Shaping a nanobody against a nucleoside 2-deoxyribosyltransferase

The nanobody covers a surface near the C-terminal end of its target, a nucleoside 2-deoxyribosyltransferase from Candidatus Pacearchaeota. There, strands flanked by helices present exposed backbone and a patch of isoleucine and leucine, rimmed by charged side chains.

Target sequence: MKIQLAYKFTGENKEELQEILQKVIELLRDKGHETYAPIFDFSYEGKTKEEIYTGTLDKLDESDAMFVLIRGEEKSEGMLVELGYAIAKKKKIILAIKKGIESRTRYYAQIIIEFRDIPDMLNKLKKLEIR

Starting nanobody: QVQLVESGGGLVQAGGSLRLSCTASGYLLRRNDMAWYRQAPGKERELVAAILLDGSTVYADSVKGRFTISRDNTKNTVSLQMDSLKPEDTAVYYCNAGPIVVGGGSAKNFWGQGTQVTVSS

Residues are numbered sequentially along each chain, without an antibody numbering scheme. At the start, the binder's CDR2 loop forms backbone hydrogen bonds with target E129 and R131, and its CDR3 loop does so with target Q110 and I112. Framework residues D61 and K64 add salt bridges to target K31 and E129, respectively. All structures here, and whether each change helps or hurts binding, are computed predictions that no measurement has confirmed.

What happens when the starting nanobody takes Y59W and P99K? The pair is predicted to stabilize the complex, and both mutations are carried forward. Binder W59 keeps the backbone hydrogen bond to target E129 and now also rests against that residue. Where proline only grazed the target, binder K99 hydrogen-bonds to the backbone of target Y107 and A109 and lies against A109 and I112. Lysine's long reach and terminal amine suit exposed carbonyls, though either mutation could supply the gain.

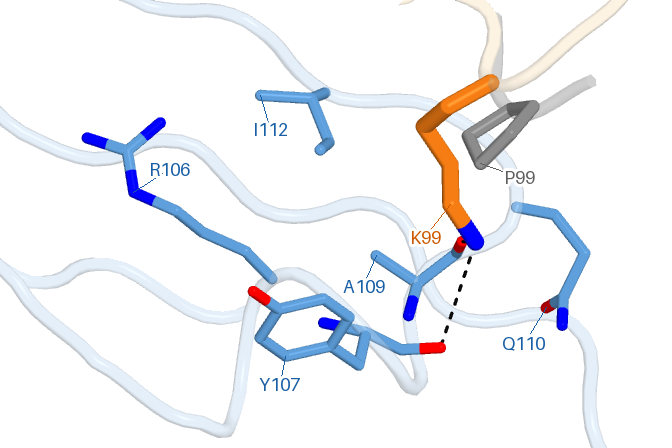
P99K beside target Y107, A109 and I112, with the old side chain in gray, the new one in orange and target residues in blue. Each close-up shows one of several predicted models, with close polar atoms joined by dashes; only those that persist from model to model count as bonds in the text.

How do T57I and V58G fare? They rank far worse than the best design so far and are dropped. Binder position 57 keeps its backbone bond to target R131, and W59 gains contact with that arginine. However, binder V58 sat against target I111, L128 and I130, whereas glycine merely brushes E129 and I130. Uncovering this hydrophobic patch is a plausible cost, although the trial does not isolate it.

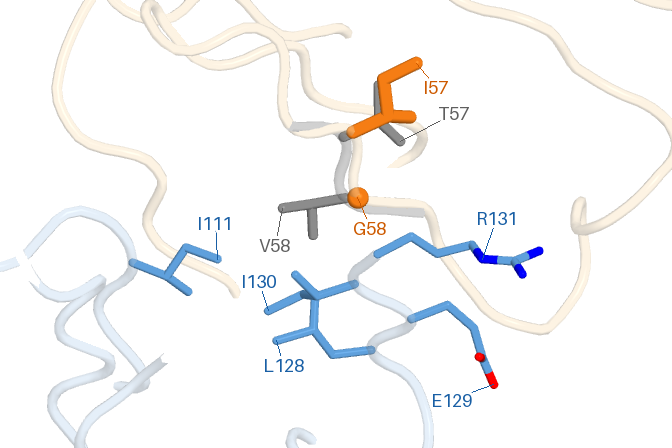
V58G and T57I with target I111, L128, I130 and R131.

What do K99T and I100F do in CDR3? They make the nanobody far less likely to bind, by the model, and neither stays. Beforehand, binder K99 bonds to the backbone of target Y107 and A109, and I100 pairs its backbone with target I112. The variant cannot be placed reliably on the target, so there are no new contacts to explain the result.

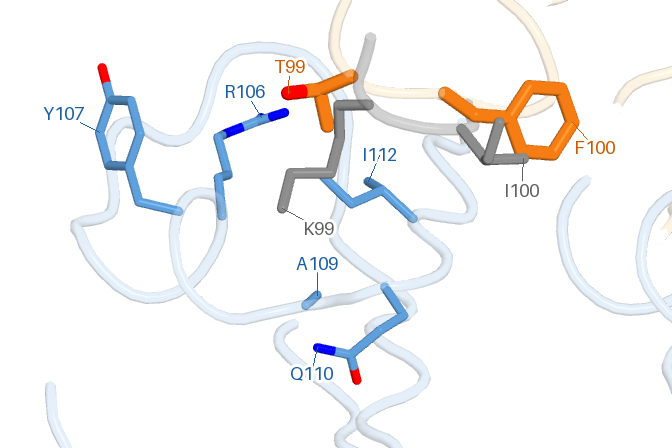
K99T and I100F near target Y107, A109, Q110 and I112.

Where do D54Y and V102I leave the design? They are expected to hurt greatly and are discarded. Binder D54 formed a salt bridge with target K92, while tyrosine finds no lasting partner. Binder I102 retains valine's contacts and adds target I111. Elsewhere, binder W59 gains packing on target R131 and binder K99 loses it on A109. The missing charge pair may matter most, but crowding by isoleucine cannot be excluded.

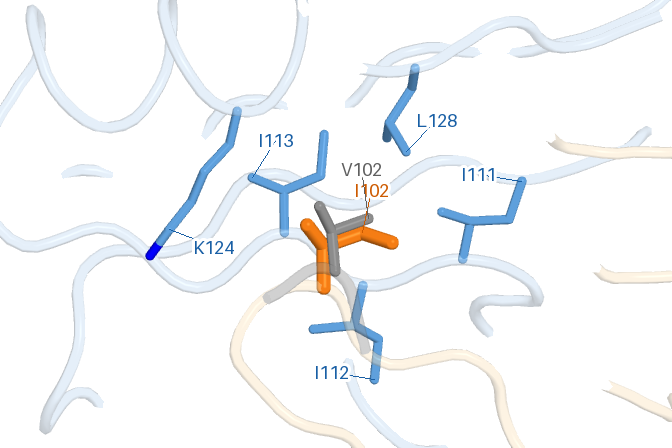
V102I among target I111, I112, I113, K124 and L128.

What follows from L52M with K108N? The design ranks better and becomes the best design so far. Leucine only skimmed target K92, Q110 and I111, while binder M52 settles against all three, perhaps because its unbranched chain reaches farther and bends to fit. Binder N108 lightly touches target Y107, and V102 gains a backbone bond to target E114, though binder K99 eases off A109. The credit cannot be divided between the mutations.

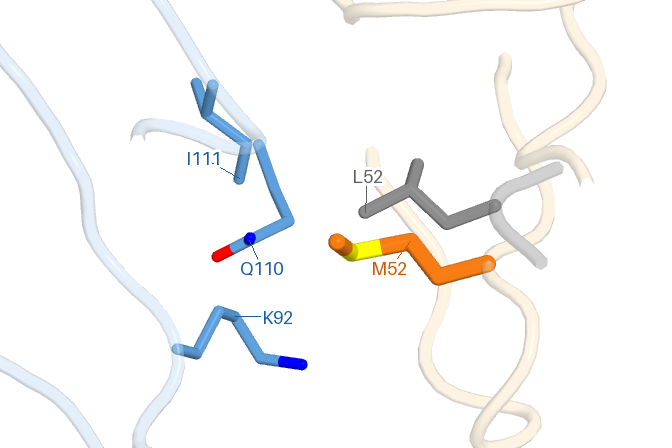
L52M beside target K92, Q110 and I111.

How does the complex respond to I100V alone? This mutation is predicted to destabilize it greatly, so isoleucine stays. Valine keeps the backbone bond to target I112 but loses the bond to Q110 and the packing against I111. Binder M52 also draws away from target K92 and I111, and V102 loses its bond to target E114. Isoleucine's one extra carbon appears to help seat both loops.

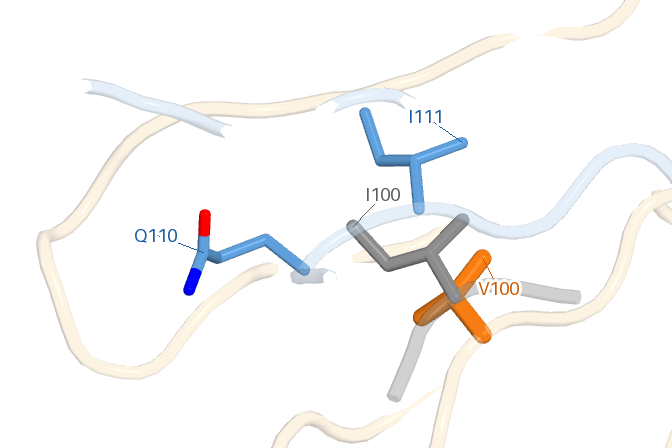
I100V next to target Q110 and I111.

What about I100N together with V101N? By the model, this variant is far less likely to bind, and it is set aside. Binder I100 had lain against target I111 and bonded to the backbone on either side, while V101 just grazed I112. No dependable bound structure emerges for the variant. Polar amides probably suit the isoleucine patch poorly, but that inference rests on general chemistry.

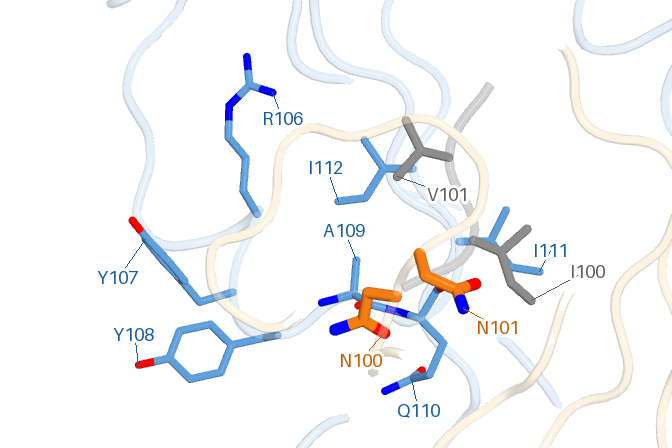
I100N and V101N, laid onto the earlier design's pose, near target Q110, I111 and I112.

How do D54G and G105V compare with the best design so far? They rank worse and are not kept. Glycine at binder position 54 gives up the salt bridge to target K92, and position 105 makes no consistent target contact before or after. Binder S56 gains a hydrogen bond to the backbone of target R131, apparently too little to compensate.

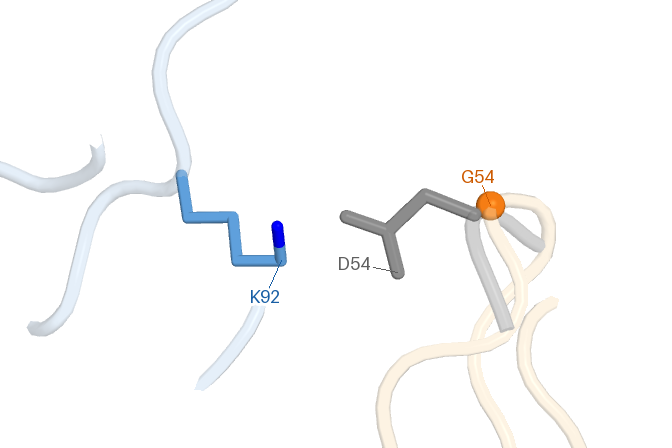
D54G opposite target K92.

What happens when CDR3 takes V102T and G104Y? The pair is predicted to destabilize the complex greatly, and neither mutation is carried forward. Binder T102 keeps the backbone bond to target I112 and the contact with L128, but loses valine's bond to E114 and its packing against I113 and K124. Binder V58 also slips off target L128. Where glycine hardly reached target E114, binder Y104 lies against the target's own K99 and R116 and hydrogen-bonds to that arginine. Threonine puts a hydroxyl in place of a methyl at a largely nonpolar site, which may cost more than the new contacts return, though the tyrosine could also be displacing the loop.

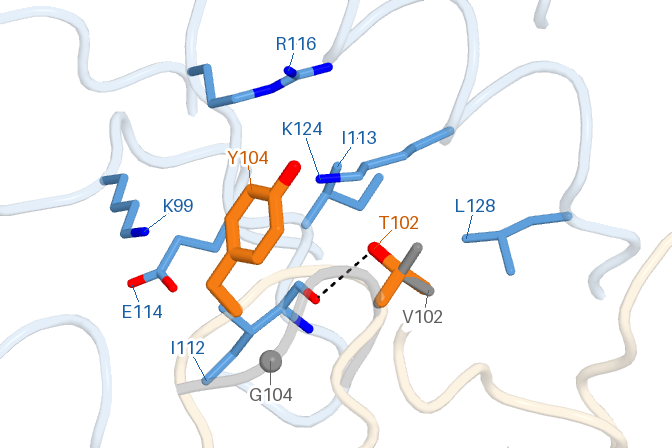
V102T and G104Y with target K99, I113, E114, R116, K124 and L128.

What does L29I do in CDR1? It is expected to hurt, so leucine remains. Neither side chain at this binder position holds a contact with the target, and the interface therefore does not explain the result.

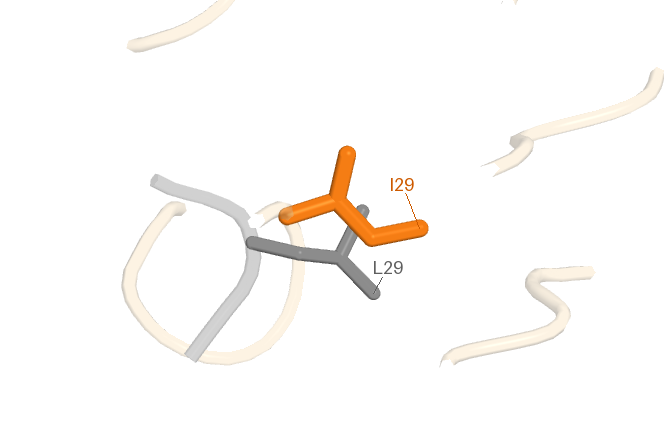
L29I, with no target residue near enough to be drawn.

What comes of pairing D54W with T57I? The variant ranks far worse and is dropped. Binder W54 leans on target K92 and Q110 but cannot form the salt bridge, and M52 loses its packing against that lysine. Binder I57 keeps the backbone bond to target R131, which W59 again contacts. Added bulk seems a poor substitute for complementary charge, although T57I may carry its own cost.

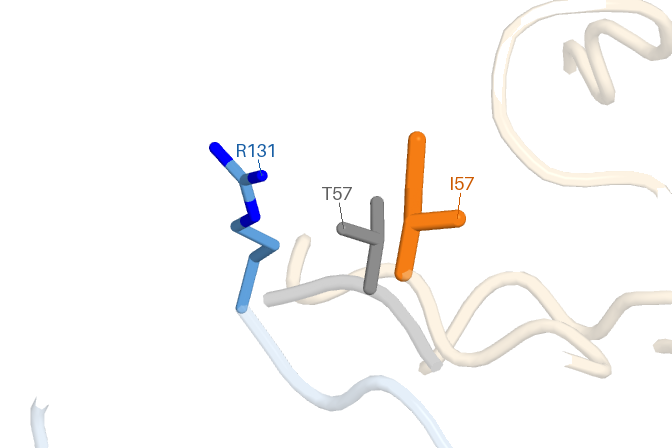
T57I beside target R131.

How does the design take D33E and M52F? They are predicted to destabilize the complex, and neither is retained. Binder E33 presses on target Q110, which aspartate hardly reached, and F52 meets target K92, Q110 and I111 just as methionine does. The contacts show no obvious loss. A rigid ring may fit less comfortably, or two larger residues may crowd target Q110.

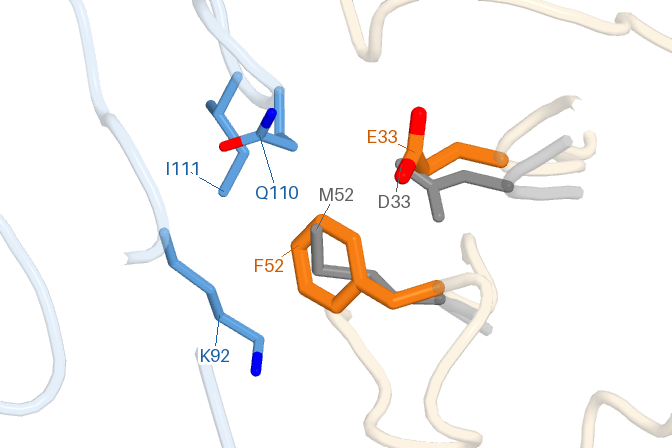
M52F and D33E around target K92, Q110 and I111.

What is the effect of V101Y? The nanobody is more likely to bind, by the model, and this becomes the best design so far. Valine at binder position 101 scarcely reached target I112, whereas tyrosine rests against it. As the only mutation, it earns the credit, probably because its broad ring covers more of that nonpolar side chain.

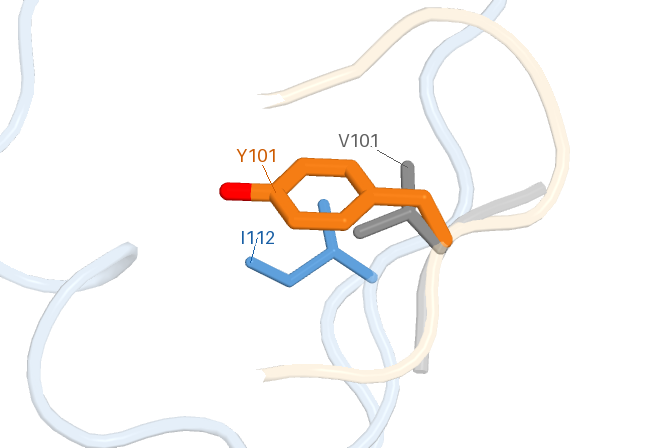
V101Y beside target I112.

What happens with K99T and Y101M? Together they are expected to hurt, and both are left behind. Each new binder residue still contacts target I112. Threonine, however, lacks lysine's packing on target R106 and Y107 and its hydrogen bonds to the backbone of Y107 and A109. It is probably too short to span that gap, though removing the ring at 101 may also contribute.

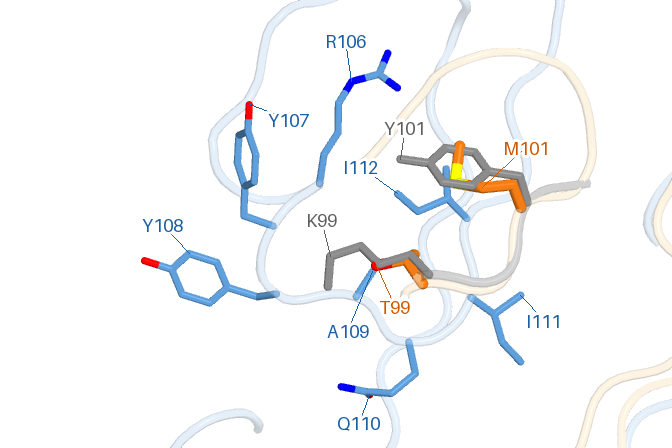
K99T and Y101M with target R106, Y107, A109 and I112.

What if M52L and Y101V restore two starting residues? The result ranks far worse, leaving the best design so far unchanged. Binder L52 holds on to target Q110 but loses K92 and I111, consistent with methionine having the more suitable reach. Binder V101 still contacts target I112, though with a smaller side chain, so both reversions may share the cost.

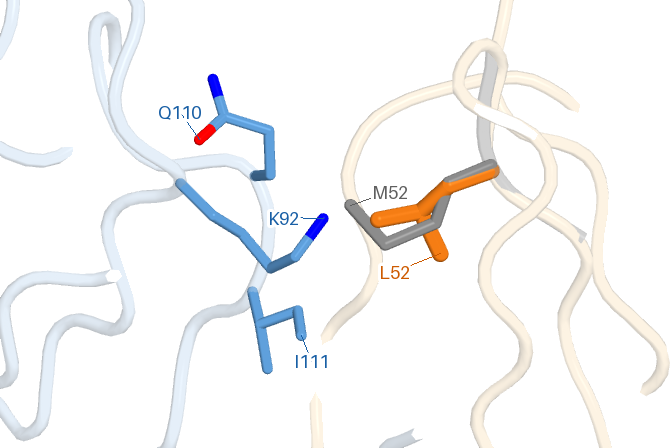
M52L facing target K92, Q110 and I111.

How do D54R and W59G play out? They are predicted to destabilize the complex severely and are rejected. Binder R54 abandons target K92 and bonds to the backbone of K90, lying against it with the two positive charges close together. Binder G59 keeps its backbone bond to target E129 but loses the packing. CDR2 seems to loosen more widely: M52 and S56 lose contacts with target K92, and T57 loses its bond to R131. A new contact between binder Y101 and target E114 does not offset this.

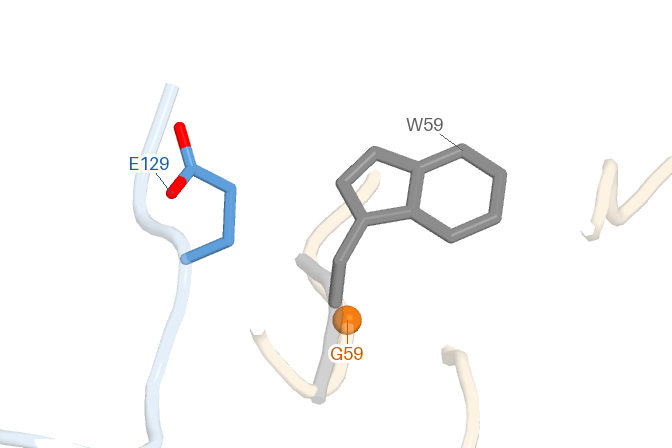
W59G alongside target E129.

What results from Y101V combined with S106Y? The pair is expected to help, and both mutations are carried forward. Binder Y106 lies against target Y107, where serine had no regular contact. Meanwhile, binder V101 only brushes target I112, and binder K99 stops packing there. This variant differs only by S106Y from the design that V101Y had already improved on, so the gain points to the new tyrosine, plausibly through contact between aromatic rings.

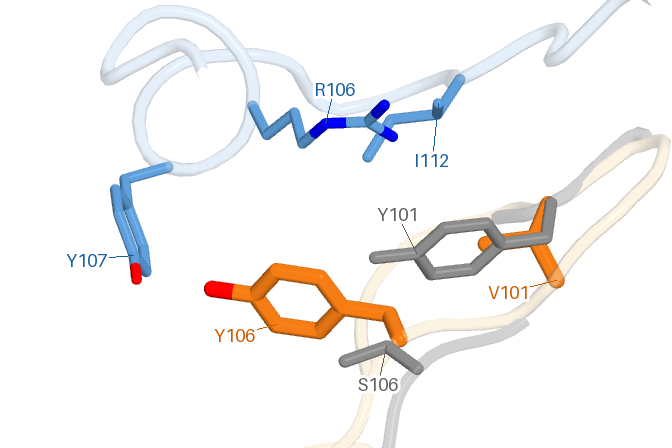
S106Y and Y101V near target R106, Y107 and I112.

What does M52G do on its own? It makes binding far less likely, by the model, and methionine stays. Binder M52 spanned target K92, Q110 and I111, and glycine maintains none of those contacts. This single mutation suggests that filling the space with a side chain matters greatly.

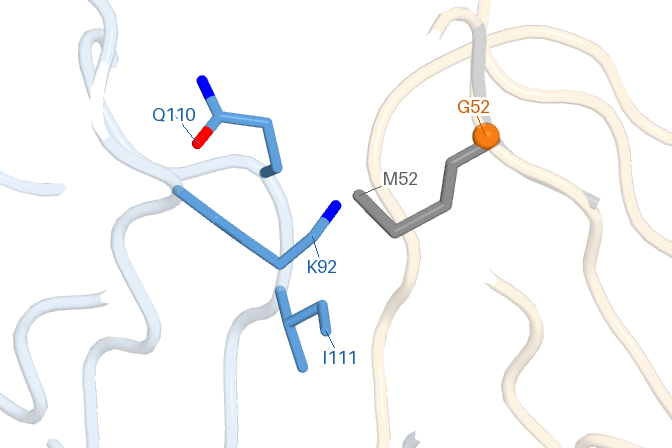
M52G with target K92, Q110 and I111.

The best design overall carries L52M, Y59W, P99K, S106Y and K108N. It ranks far better than the starting nanobody, and its interface is predicted with confidence.

Final sequence: QVQLVESGGGLVQAGGSLRLSCTASGYLLRRNDMAWYRQAPGKERELVAAIMLDGSTVWADSVKGRFTISRDNTKNTVSLQMDSLKPEDTAVYYCNAGKIVVGGGYANNFWGQGTQVTVSS

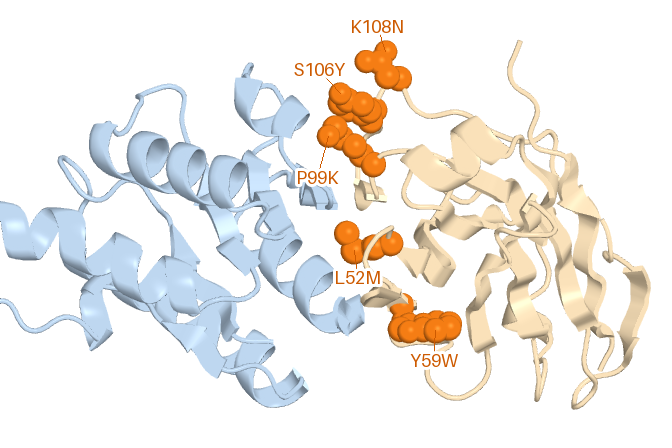
The whole final complex, with the target in pale blue, the binder in pale orange and the side chains that differ from the start as orange spheres.

What does this target want from a binder? The predictions favor backbone pairing along two strands, with binder positions 57 and 59 meeting target R131 and E129, and positions 100 and 102 meeting Q110, I112 and E114. Nonpolar side chains support that pairing: binder V58 on target L128 and I130, I100 on I111, and V102 on I113, K124 and L128. Near target K92, they favor a flexible methionine at binder position 52 and a negative charge at 54. The best design also has tryptophan at 59 against target E129, lysine at 99 reaching the target backbone, and tyrosine at 106 against target Y107. Tyrosine at 101 is expected to help too, but is untested alongside the one at 106.

The predictions argue most directly against trimming binder I100, removing the side chain at 52, or changing L29 to isoleucine. With less certainty, because the mutations come in pairs, they disfavor losing the aspartate at 54, glycine at 58 or 59, threonine at 99, polar residues at 100 or 102, and phenylalanine at 52 or 100.